An arginine projects from a helix of the target, a maltose acetyltransferase domain-containing protein from Eubacteriales, with a glutamate just one turn away. Around this pair, helices, loops and strands form the site for an antibody Fv. All structures and binding effects described here are predicted by computation, and none has been measured.

Target sequence: MNTLDIMKHPAAYVSGYENTPTEEQNRAKQLCWEYNRTAPNEQEKRRSILQTLLGTCSPMTGIEPDFHCDYGFNIHTHGLAVINYNCVILDTSPVNIDVSR

Starting antibody: VH: EVQLQESGPSLVKPSQTLSLTCSVTGDSIKYGKESWIRKFPGNKLEYMGYIDYTGYTYYHPSLKSRISITRDTSKNQHYLQLSSVTTEDTATYYCANLKQFYWGEGTLVTVSA VL: DIVLTQSPATLSVTPGDSVSLSCRASQSIYDDVHWYQQKSHESPRLLIKYASELNSGIPSRFSGSGSGTDFTLSINSVETEDFGMYFCQQTYGFLFTFGGGTKLEIK

Predicted complex (target, then binder):
């Protein structure tokens, strides 16, 4: 079982520097870099990048730049999700963000 | 508005490589997660894999040894290659962005001697 | 990874009947599931997104419900144009897998 498969499980964790999925981390870095260079009026571009970056991106998700995460695919937003300025999420395991209305 | 269109040969011989192009208008490919899906005779849908803005790809495990998804962002195109095809690869092939809910029209590819 | 199991495989009804189609996920996918209709020789048509949000232009006789692992597509008073295949599809996992489909056919 490879490191990526371990990281998909809710109770799993990644140990050891050599077991880190570098390709997936570089993906997230590139998407966050692009997101953090968007202008406030580029809402369609921001939404497209978040939909690609996050595992789940609910229609009512808002994230204020700058945003950083390790992978993105383990971040799931549900309902009205608001993430404020300069947030960092270390999503080595699934993170589900659910804000009721 | 985003539109997707598949193109490529409709007939491929066994053991050859199936190659398809998805052409995108409306610039969604640049930041999107672009998928390939196929529908077999019998109306079963199989998700094949995707390529995203960064060039990252993820493939269905059963296809991993035979599939390649690539892109050319300057042309707003992405490509599917499936090697060593058999008659079991006969299907209608779609390109899609399943996060933004855009689908191509689909193209039937028949694998036959 | 995430398996979506649809039931029944075939549902035979008369126009005017109300029906429910089931989709069960092999793990919690919260509400990250979508419903499509597909008629012969056409691309899939999005009906419901995120379990319960009716897509623009879709008749209100269609509705979706559920969360977690159990999801339902309901059609109130089936019309003749509603016959065809129905698929659930998830965007929670790495692979955006589809259910096996339910065929809605005339009795």

The prefixes H: and L: mark the antibody's heavy and light chains, each numbered sequentially, and unprefixed residues belong to the target. The starting antibody is the first running best.

The first mutant changes L:threonine 91 to serine and L:phenylalanine 94 to lysine, both in CDR-L3. The threonine grazes Gly55 and Thr56, while the phenylalanine rests against Leu4, Lys8 and Phe73. With these substitutions, the binder is expected to bind more tightly, and it becomes the running best. L:Lys94 still meets Phe73 and adds a salt bridge to Glu24. That charge pair is a plausible cause, although the serine's share cannot be separated.

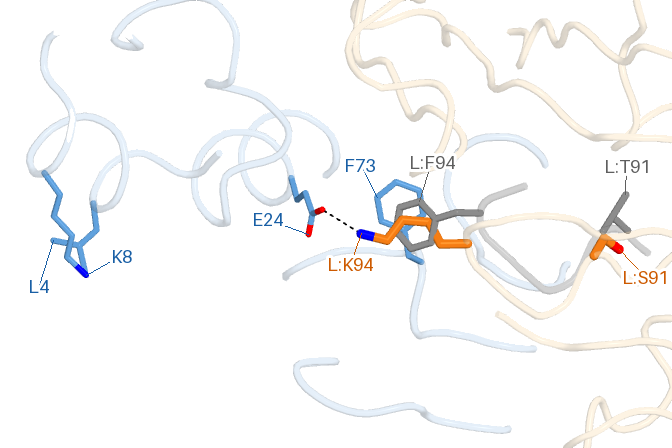
L:Phenylalanine 94 to lysine and L:threonine 91 to serine, with old side chains gray, new ones orange, and target Leu4, Lys8, Glu24 and Phe73 blue. These views use one predicted model apiece and draw its polar contacts as dashes; the text follows the consensus of the predictions, so the two can differ.

Next come H:tyrosine 56 to phenylalanine in CDR-H2 and L:aspartate 32 to glycine in CDR-L1. The tyrosine lies against Arg27 and hydrogen-bonds to Glu24, and the aspartate hydrogen-bonds to Thr56. The prediction: a worse binder. H:Phe56 contacts Asn19, Glu24 and Arg27, but L:Gly32 makes no lasting contact. Either lost hydrogen bond could be responsible.

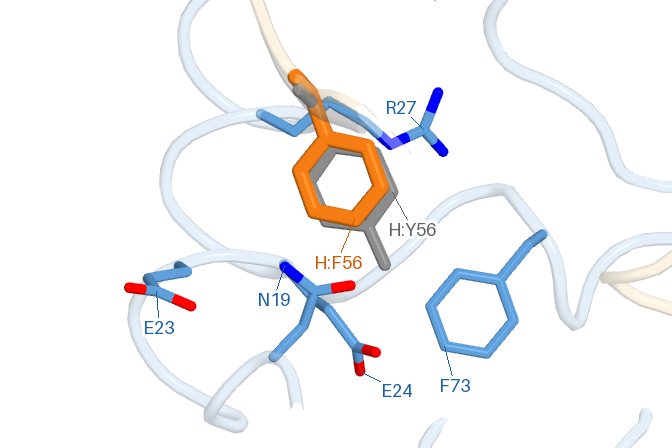
H:Tyrosine 56 to phenylalanine, near Asn19, Glu24 and Arg27.

Another mutant takes H:tyrosine 56 to arginine and L:tyrosine 30 to asparagine. The first ring meets Glu24 and Arg27, and the second, in CDR-L1, meets His78 and Asn96. A binder carrying both is predicted to fall far below the running best. No reliable bound structure emerges, so repulsion between the new arginine and Arg27 is only a conjecture.

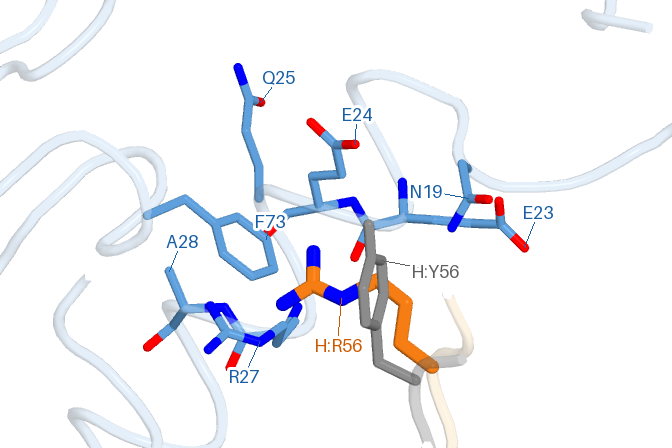
H:Tyrosine 56 to arginine, laid onto the earlier pose near Glu24 and Arg27.

Four substitutions follow: H:tyrosine 53 to arginine, H:tyrosine 56 to histidine, L:serine 91 to glycine and L:lysine 94 to asparagine. H:Tyr53 in CDR-H2 touches Leu31 and Glu34, H:Tyr56 and L:Lys94 both engage Glu24, and the serine makes little contact. In the model, the set seems to hurt binding badly. The antibody's placement is uncertain, so no single residue can be blamed.

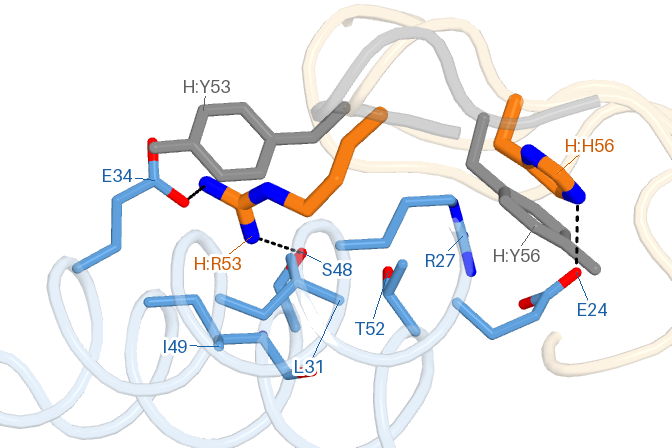
H:Tyrosine 53 to arginine and H:tyrosine 56 to histidine, with Glu24, Arg27, Leu31 and Glu34.

Consider L:glutamate 53 to lysine in CDR-L2 with L:tyrosine 92 to glutamine in CDR-L3. The glutamate brushes Pro59, and the tyrosine leans on His76 and hydrogen-bonds to Asn96. The computed verdict is a large loss. L:Gln92 bonds to both His76 and Asn96, but L:Lys53 finds no steady partner and L:Tyr30 loses its bond to Asn96. These modest changes do not explain the size of the drop.

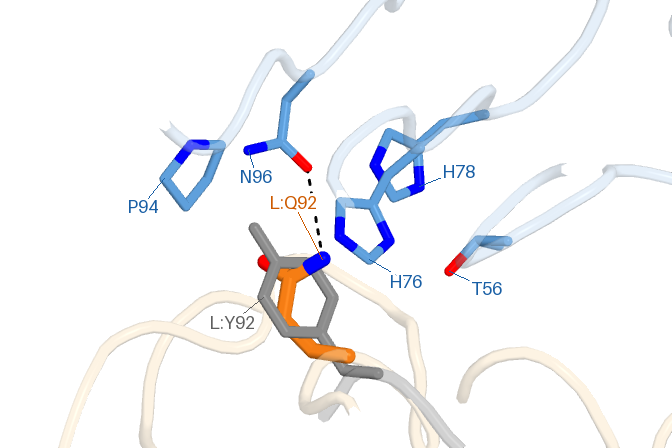
L:Tyrosine 92 to glutamine, beside His76, His78 and Asn96.

Within CDR-H2, H:aspartate 52 to glutamate is paired with H:tyrosine 56 to phenylalanine. The aspartate forms a salt bridge with Arg27 and touches Thr52, while the tyrosine bonds to Glu24. With this pair, tighter binding is expected, and both are carried forward. The longer H:Glu52 keeps the bridge and also lies along Arg27, and H:Phe56 spans Asn19, Glu24, Arg27 and Phe73. Fuller packing around the arginine probably outweighs the missing hydroxyl, which casts suspicion on L:Gly32 in the earlier phenylalanine mutant.

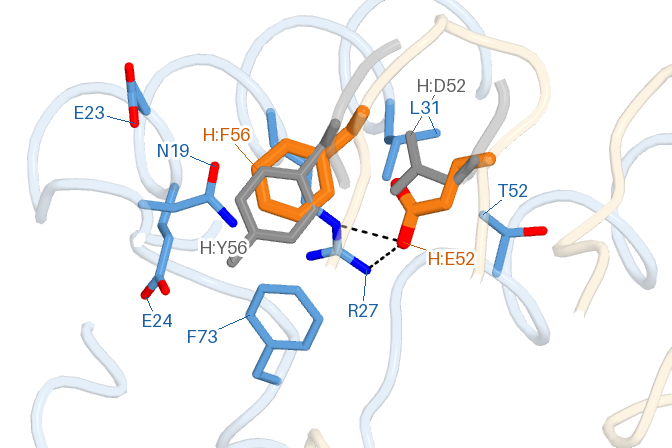
H:Tyrosine 56 to phenylalanine and H:aspartate 52 to glutamate, with Glu24, Arg27, Thr52 and Phe73.

The next mutant combines H:glutamate 52 to aspartate, L:tyrosine 30 to leucine, L:aspartate 32 to serine and L:lysine 94 to valine. The old residues make polar contacts with Arg27, Asn96, Thr56 and Glu24, respectively. The modelled result: a much worse binder. It has no well-defined position on the target, perhaps because three light-chain attachments change at once.

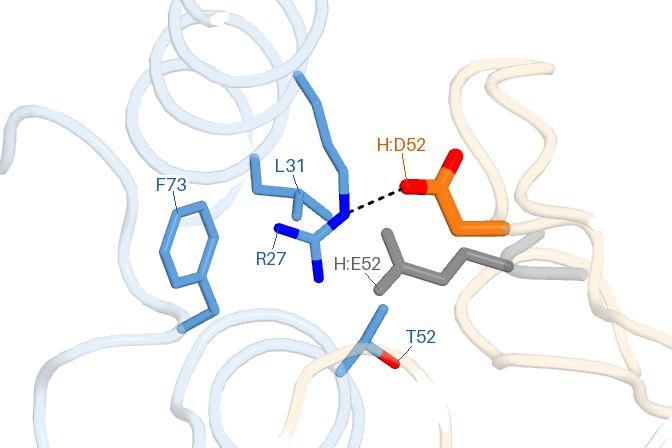
H:Glutamate 52 to aspartate, near Arg27 and Thr52.

Now take H:lysine 33 to glutamine, H:tyrosine 58 to leucine, H:glutamine 100 to glutamate and L:lysine 94 to arginine. H:Lys33 holds Thr52 but sits near the like-charged Arg27, and H:Tyr58 skims Asn19. H:Gln100 in CDR-H3 bonds to Ser48 and Gln51, and L:Lys94 pairs with Glu24. This binder is predicted to roughly match the running best, which stays. In a shifted pose, H:Glu100 bridges to Arg47, H:Leu58 reaches Tyr17 and L:Arg94 retains Glu24. However, H:Gln33 loosens from Thr52 and L:Arg94 approaches Arg27, so gains and costs may cancel.

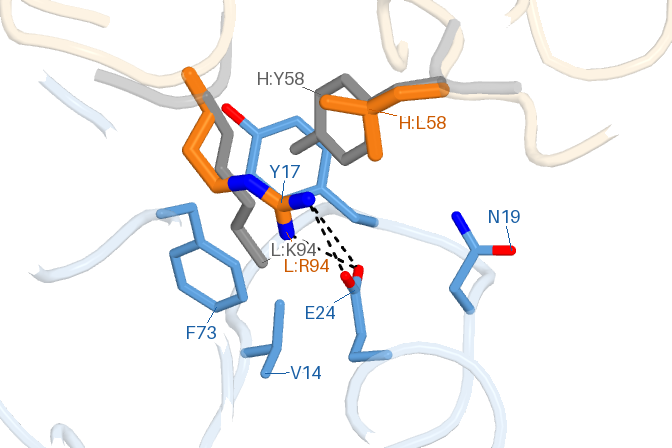
L:Lysine 94 to arginine and H:tyrosine 58 to leucine, with Tyr17, Asn19, Glu24 and Phe73.

H:Tyrosine 31 to glutamate, in CDR-H1, comes with H:tyrosine 53 to phenylalanine. The first tyrosine covers Glu34, Lys45, Ser48 and Ile49, and the second touches Leu31 and Thr52 and bonds to Glu34. By computation, the pair seems to matter little for binding and is not kept. H:Glu31 gains a salt bridge to Lys45 and H:Phe53 reaches Ile49, which may just repay the interactions lost at Glu34.

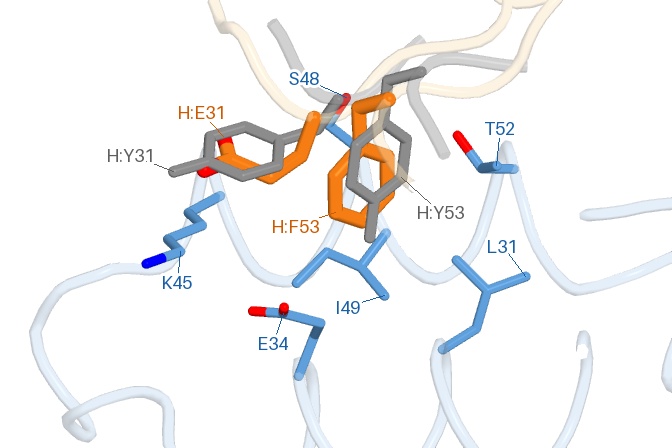
H:Tyrosine 31 to glutamate and H:tyrosine 53 to phenylalanine, with Leu31, Glu34, Lys45 and Ile49.

L:Glutamate 53 to aspartate and L:lysine 94 to glycine shorten one residue at the fringe of Pro59 and another that contacts Glu24 and Phe73. The predicted verdict is a loss. L:Asp53 remains marginal, whereas L:Gly94 gives up both partners and H:Phe56 slips off Phe73. The missing lysine is the likelier cause.

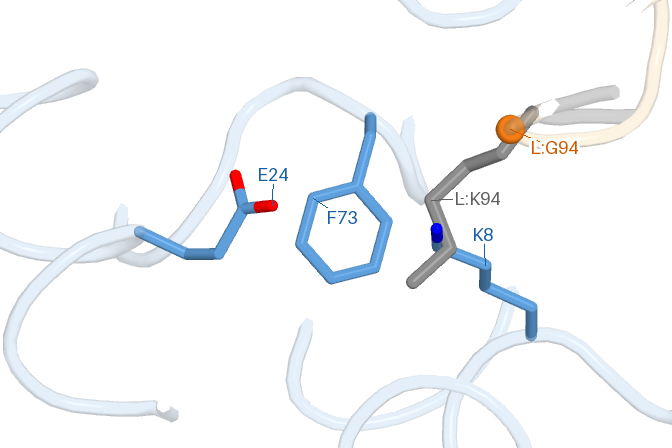
L:Lysine 94 to glycine, near Lys8, Glu24 and Phe73.

L:Tyrosine 30 to histidine alters the ring on His78 and Asn96, while L:serine 91 to tyrosine enlarges a residue that hardly reaches Gly55 and Thr56. With both, the binder is expected to bind less tightly. L:His30 keeps its neighbours but lacks the hydrogen bond to Asn96, and L:Tyr91 adds no firm contact. H:Tyr53 also parts from Glu34, so the cost may be spread over both chains.

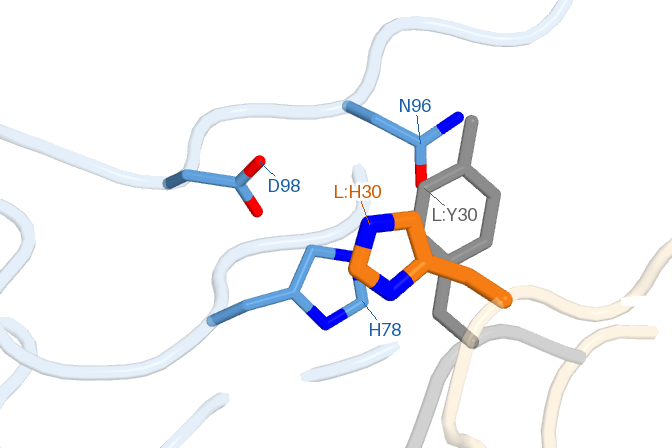
L:Tyrosine 30 to histidine, beside His78 and Asn96.

H:Tyrosine 31 to glutamate and H:tyrosine 53 to phenylalanine return, joined by H:tyrosine 58 to asparagine and L:glutamate 53 to isoleucine. The first two tyrosines bond to Lys45 and Glu34, and the other residues only graze Asn19 and Pro59. The prediction: a better binder, and the new running best. The Lys45 bridge and the ring's contact with Ile49 reappear, H:Asn58 stays peripheral, and L:Ile53 settles against Pro59. Since the first pair alone is about neutral, the added substitutions seem to tip the balance, plausibly through nonpolar contact with the proline.

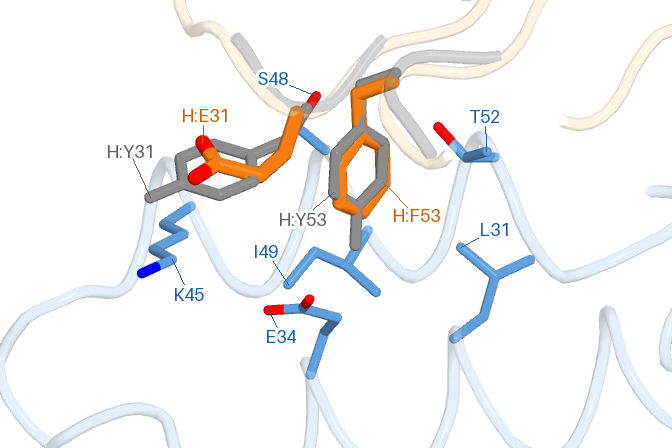
H:Tyrosine 31 to glutamate and H:tyrosine 53 to phenylalanine, among Glu34, Lys45, Ser48 and Ile49.

In CDR-L3, L:tyrosine 92 to arginine and L:lysine 94 to methionine replace the partner of His76 and Asn96 and the partner of Glu24 and Phe73. The resulting binder underperforms the running best in the model. L:Arg92 preserves the tyrosine's contacts and L:Met94 still meets Phe73, which points toward the lost Glu24 salt bridge.

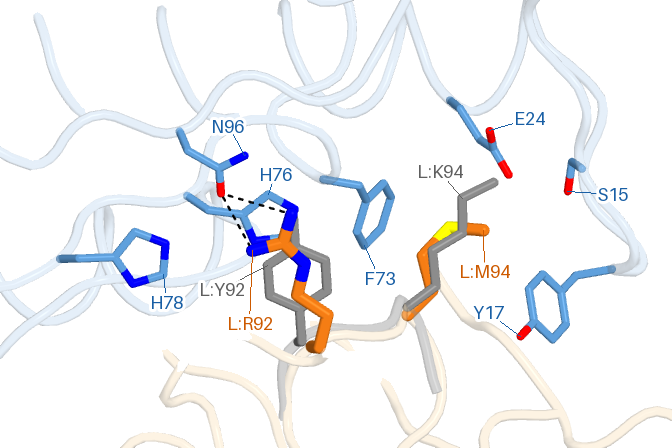
L:Tyrosine 92 to arginine and L:lysine 94 to methionine, with Glu24, Phe73, His76 and Asn96.

A broader mutant carries H:glutamate 52 to tryptophan, H:phenylalanine 56 to glutamine, L:tyrosine 30 to serine and L:aspartate 32 to asparagine. The old heavy-chain pair flanks Arg27, and the light-chain pair engages His78, Asn96 and Thr56. Together the substitutions seem to hurt predicted binding severely. No dependable complex is available to inspect, though tryptophan cannot supply a countercharge for Arg27.

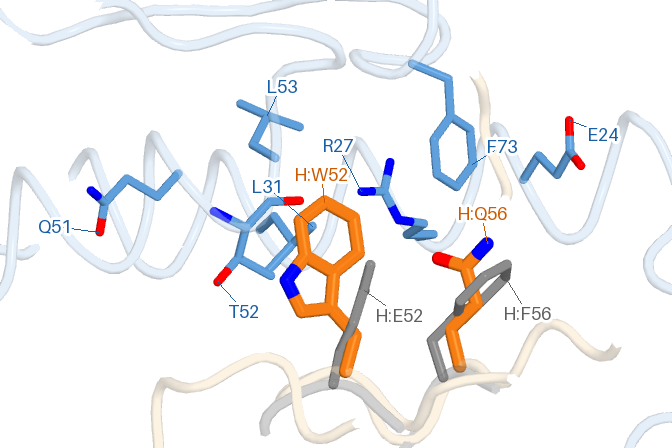
H:Phenylalanine 56 to glutamine and H:glutamate 52 to tryptophan, laid onto the earlier pose near Glu24, Arg27 and Thr52.

H:Threonine 57 to aspartate accompanies L:tyrosine 50 to proline. The threonine's backbone bonds to Asn19, while the CDR-L2 tyrosine rests on Pro59 and bonds to the backbone of Cys57. The modelled verdict is a loss. H:Asp57 keeps the backbone bond, but L:Pro50 holds neither of the tyrosine's partners, making it the more probable cause.

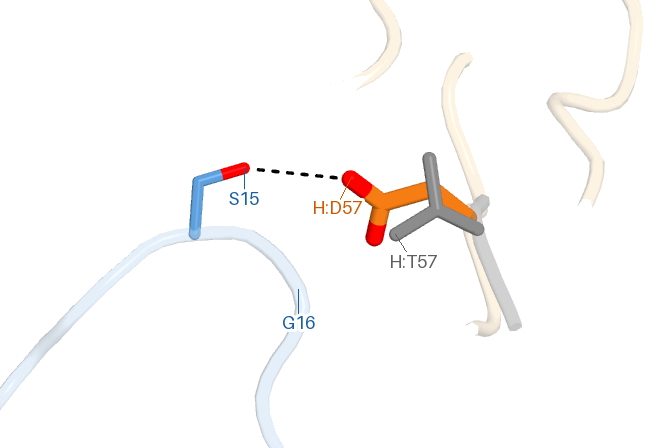
H:Threonine 57 to aspartate, near Ser15 and Gly16.

Next are H:threonine 54 to leucine, H:phenylalanine 56 to tyrosine, H:asparagine 58 to tyrosine and L:aspartate 32 to glycine. The threonine touches Gln30 and Leu31, the phenylalanine covers the Arg27 patch, the asparagine skims Asn19, and the aspartate bonds to Thr56. With these four, the binder is expected to bind far less tightly. H:Leu54 keeps its neighbours, but the antibody shifts, placing H:Tyr56 against Glu23 and Arg27 and H:Tyr58 against Glu18. Losing the Thr56 bond and some CDR-H1 packing probably contributes.

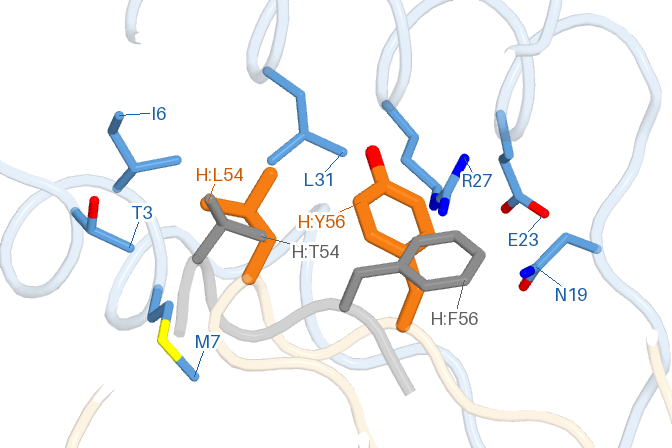
H:Phenylalanine 56 to tyrosine and H:threonine 54 to leucine, with Asn19, Glu23, Arg27 and Leu31.

L:Serine 91 to histidine and L:tyrosine 92 to serine move bulk along CDR-L3. The old serine scarcely meets the target, whereas the tyrosine engages His76 and Asn96. The computed result: a worse binder. Both new residues make only glancing contact, suggesting that a ring at L:91 does not stand in for one at L:92.

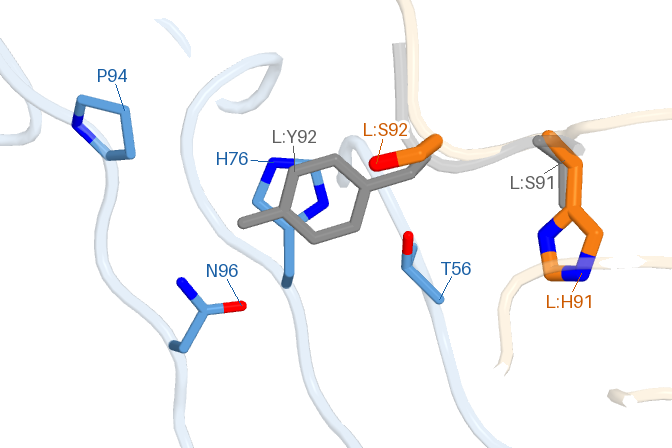
L:Tyrosine 92 to serine and L:serine 91 to histidine, near Thr56, His76 and Asn96.

H:Threonine 54 to tyrosine and L:tyrosine 92 to asparagine alter one residue lying on Gln30 and Leu31 and another on His76 and Asn96. The predicted verdict is a large loss. H:Tyr54 bonds to Glu34 and the Gln30 backbone, but L:Asn92 loses Asn96 and nearly leaves His76, while H:Ile29 lifts off Glu44 and Ser48. The new bonds apparently cannot cover these costs.

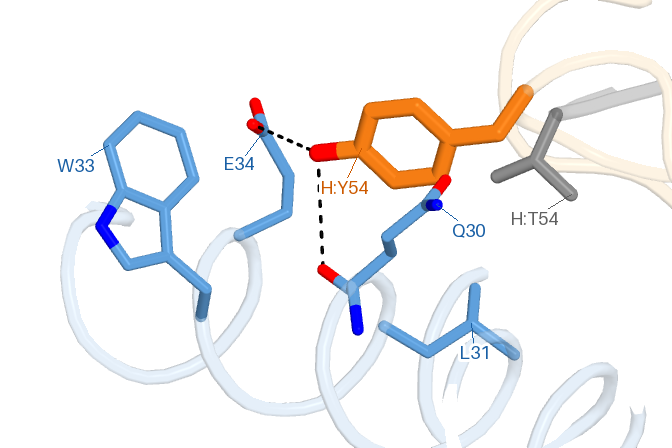
H:Threonine 54 to tyrosine, beside Gln30, Leu31 and Glu34.

The overall best carries H:Glu31, H:Glu52, H:Phe53, H:Phe56, H:Asn58, L:Ile53, L:Ser91 and L:Lys94. It is predicted to bind far better than the starting antibody, with a confidently modelled interface.

Final antibody: VH: EVQLQESGPSLVKPSQTLSLTCSVTGDSIKEGKESWIRKFPGNKLEYMGYIEFTGFTNYHPSLKSRISITRDTSKNQHYLQLSSVTTEDTATYYCANLKQFYWGEGTLVTVSA VL: DIVLTQSPATLSVTPGDSVSLSCRASQSIYDDVHWYQQKSHESPRLLIKYASILNSGIPSRFSGSGSGTDFTLSINSVETEDFGMYFCQQSYGKLFTFGGGTKLEIK

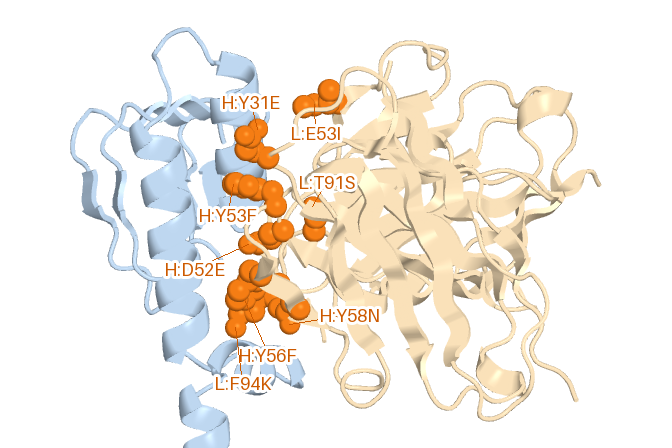
The final complex, with the target pale blue, the binder pale orange and side chains that differ from the start as orange spheres.

The predictions favor a binder that answers the charges on the target's helices: glutamate at H:52 for Arg27, with phenylalanine beside it at H:56, and a long positive side chain at L:94 for Glu24 and Phe73. H:31 accepts tyrosine or glutamate against Lys45, and H:53 accepts tyrosine or phenylalanine over Leu31. In CDR-H3, H:Lys99 bonds to the target backbone, although no mutant tests it.

On the strands and loops, the predictions favor tyrosines at L:30, L:50 and L:92, which both pack and hydrogen-bond, along with aspartate at L:32 for Thr56 and perhaps a nonpolar residue at L:53 for Pro59. Because the substitutions come in groups, each preference is an inference. The changes to avoid are replacing those tyrosines, cutting L:32 or L:94 down to glycine, removing the charge at L:94, enlarging H:54, and putting a strongly polar side chain at H:56.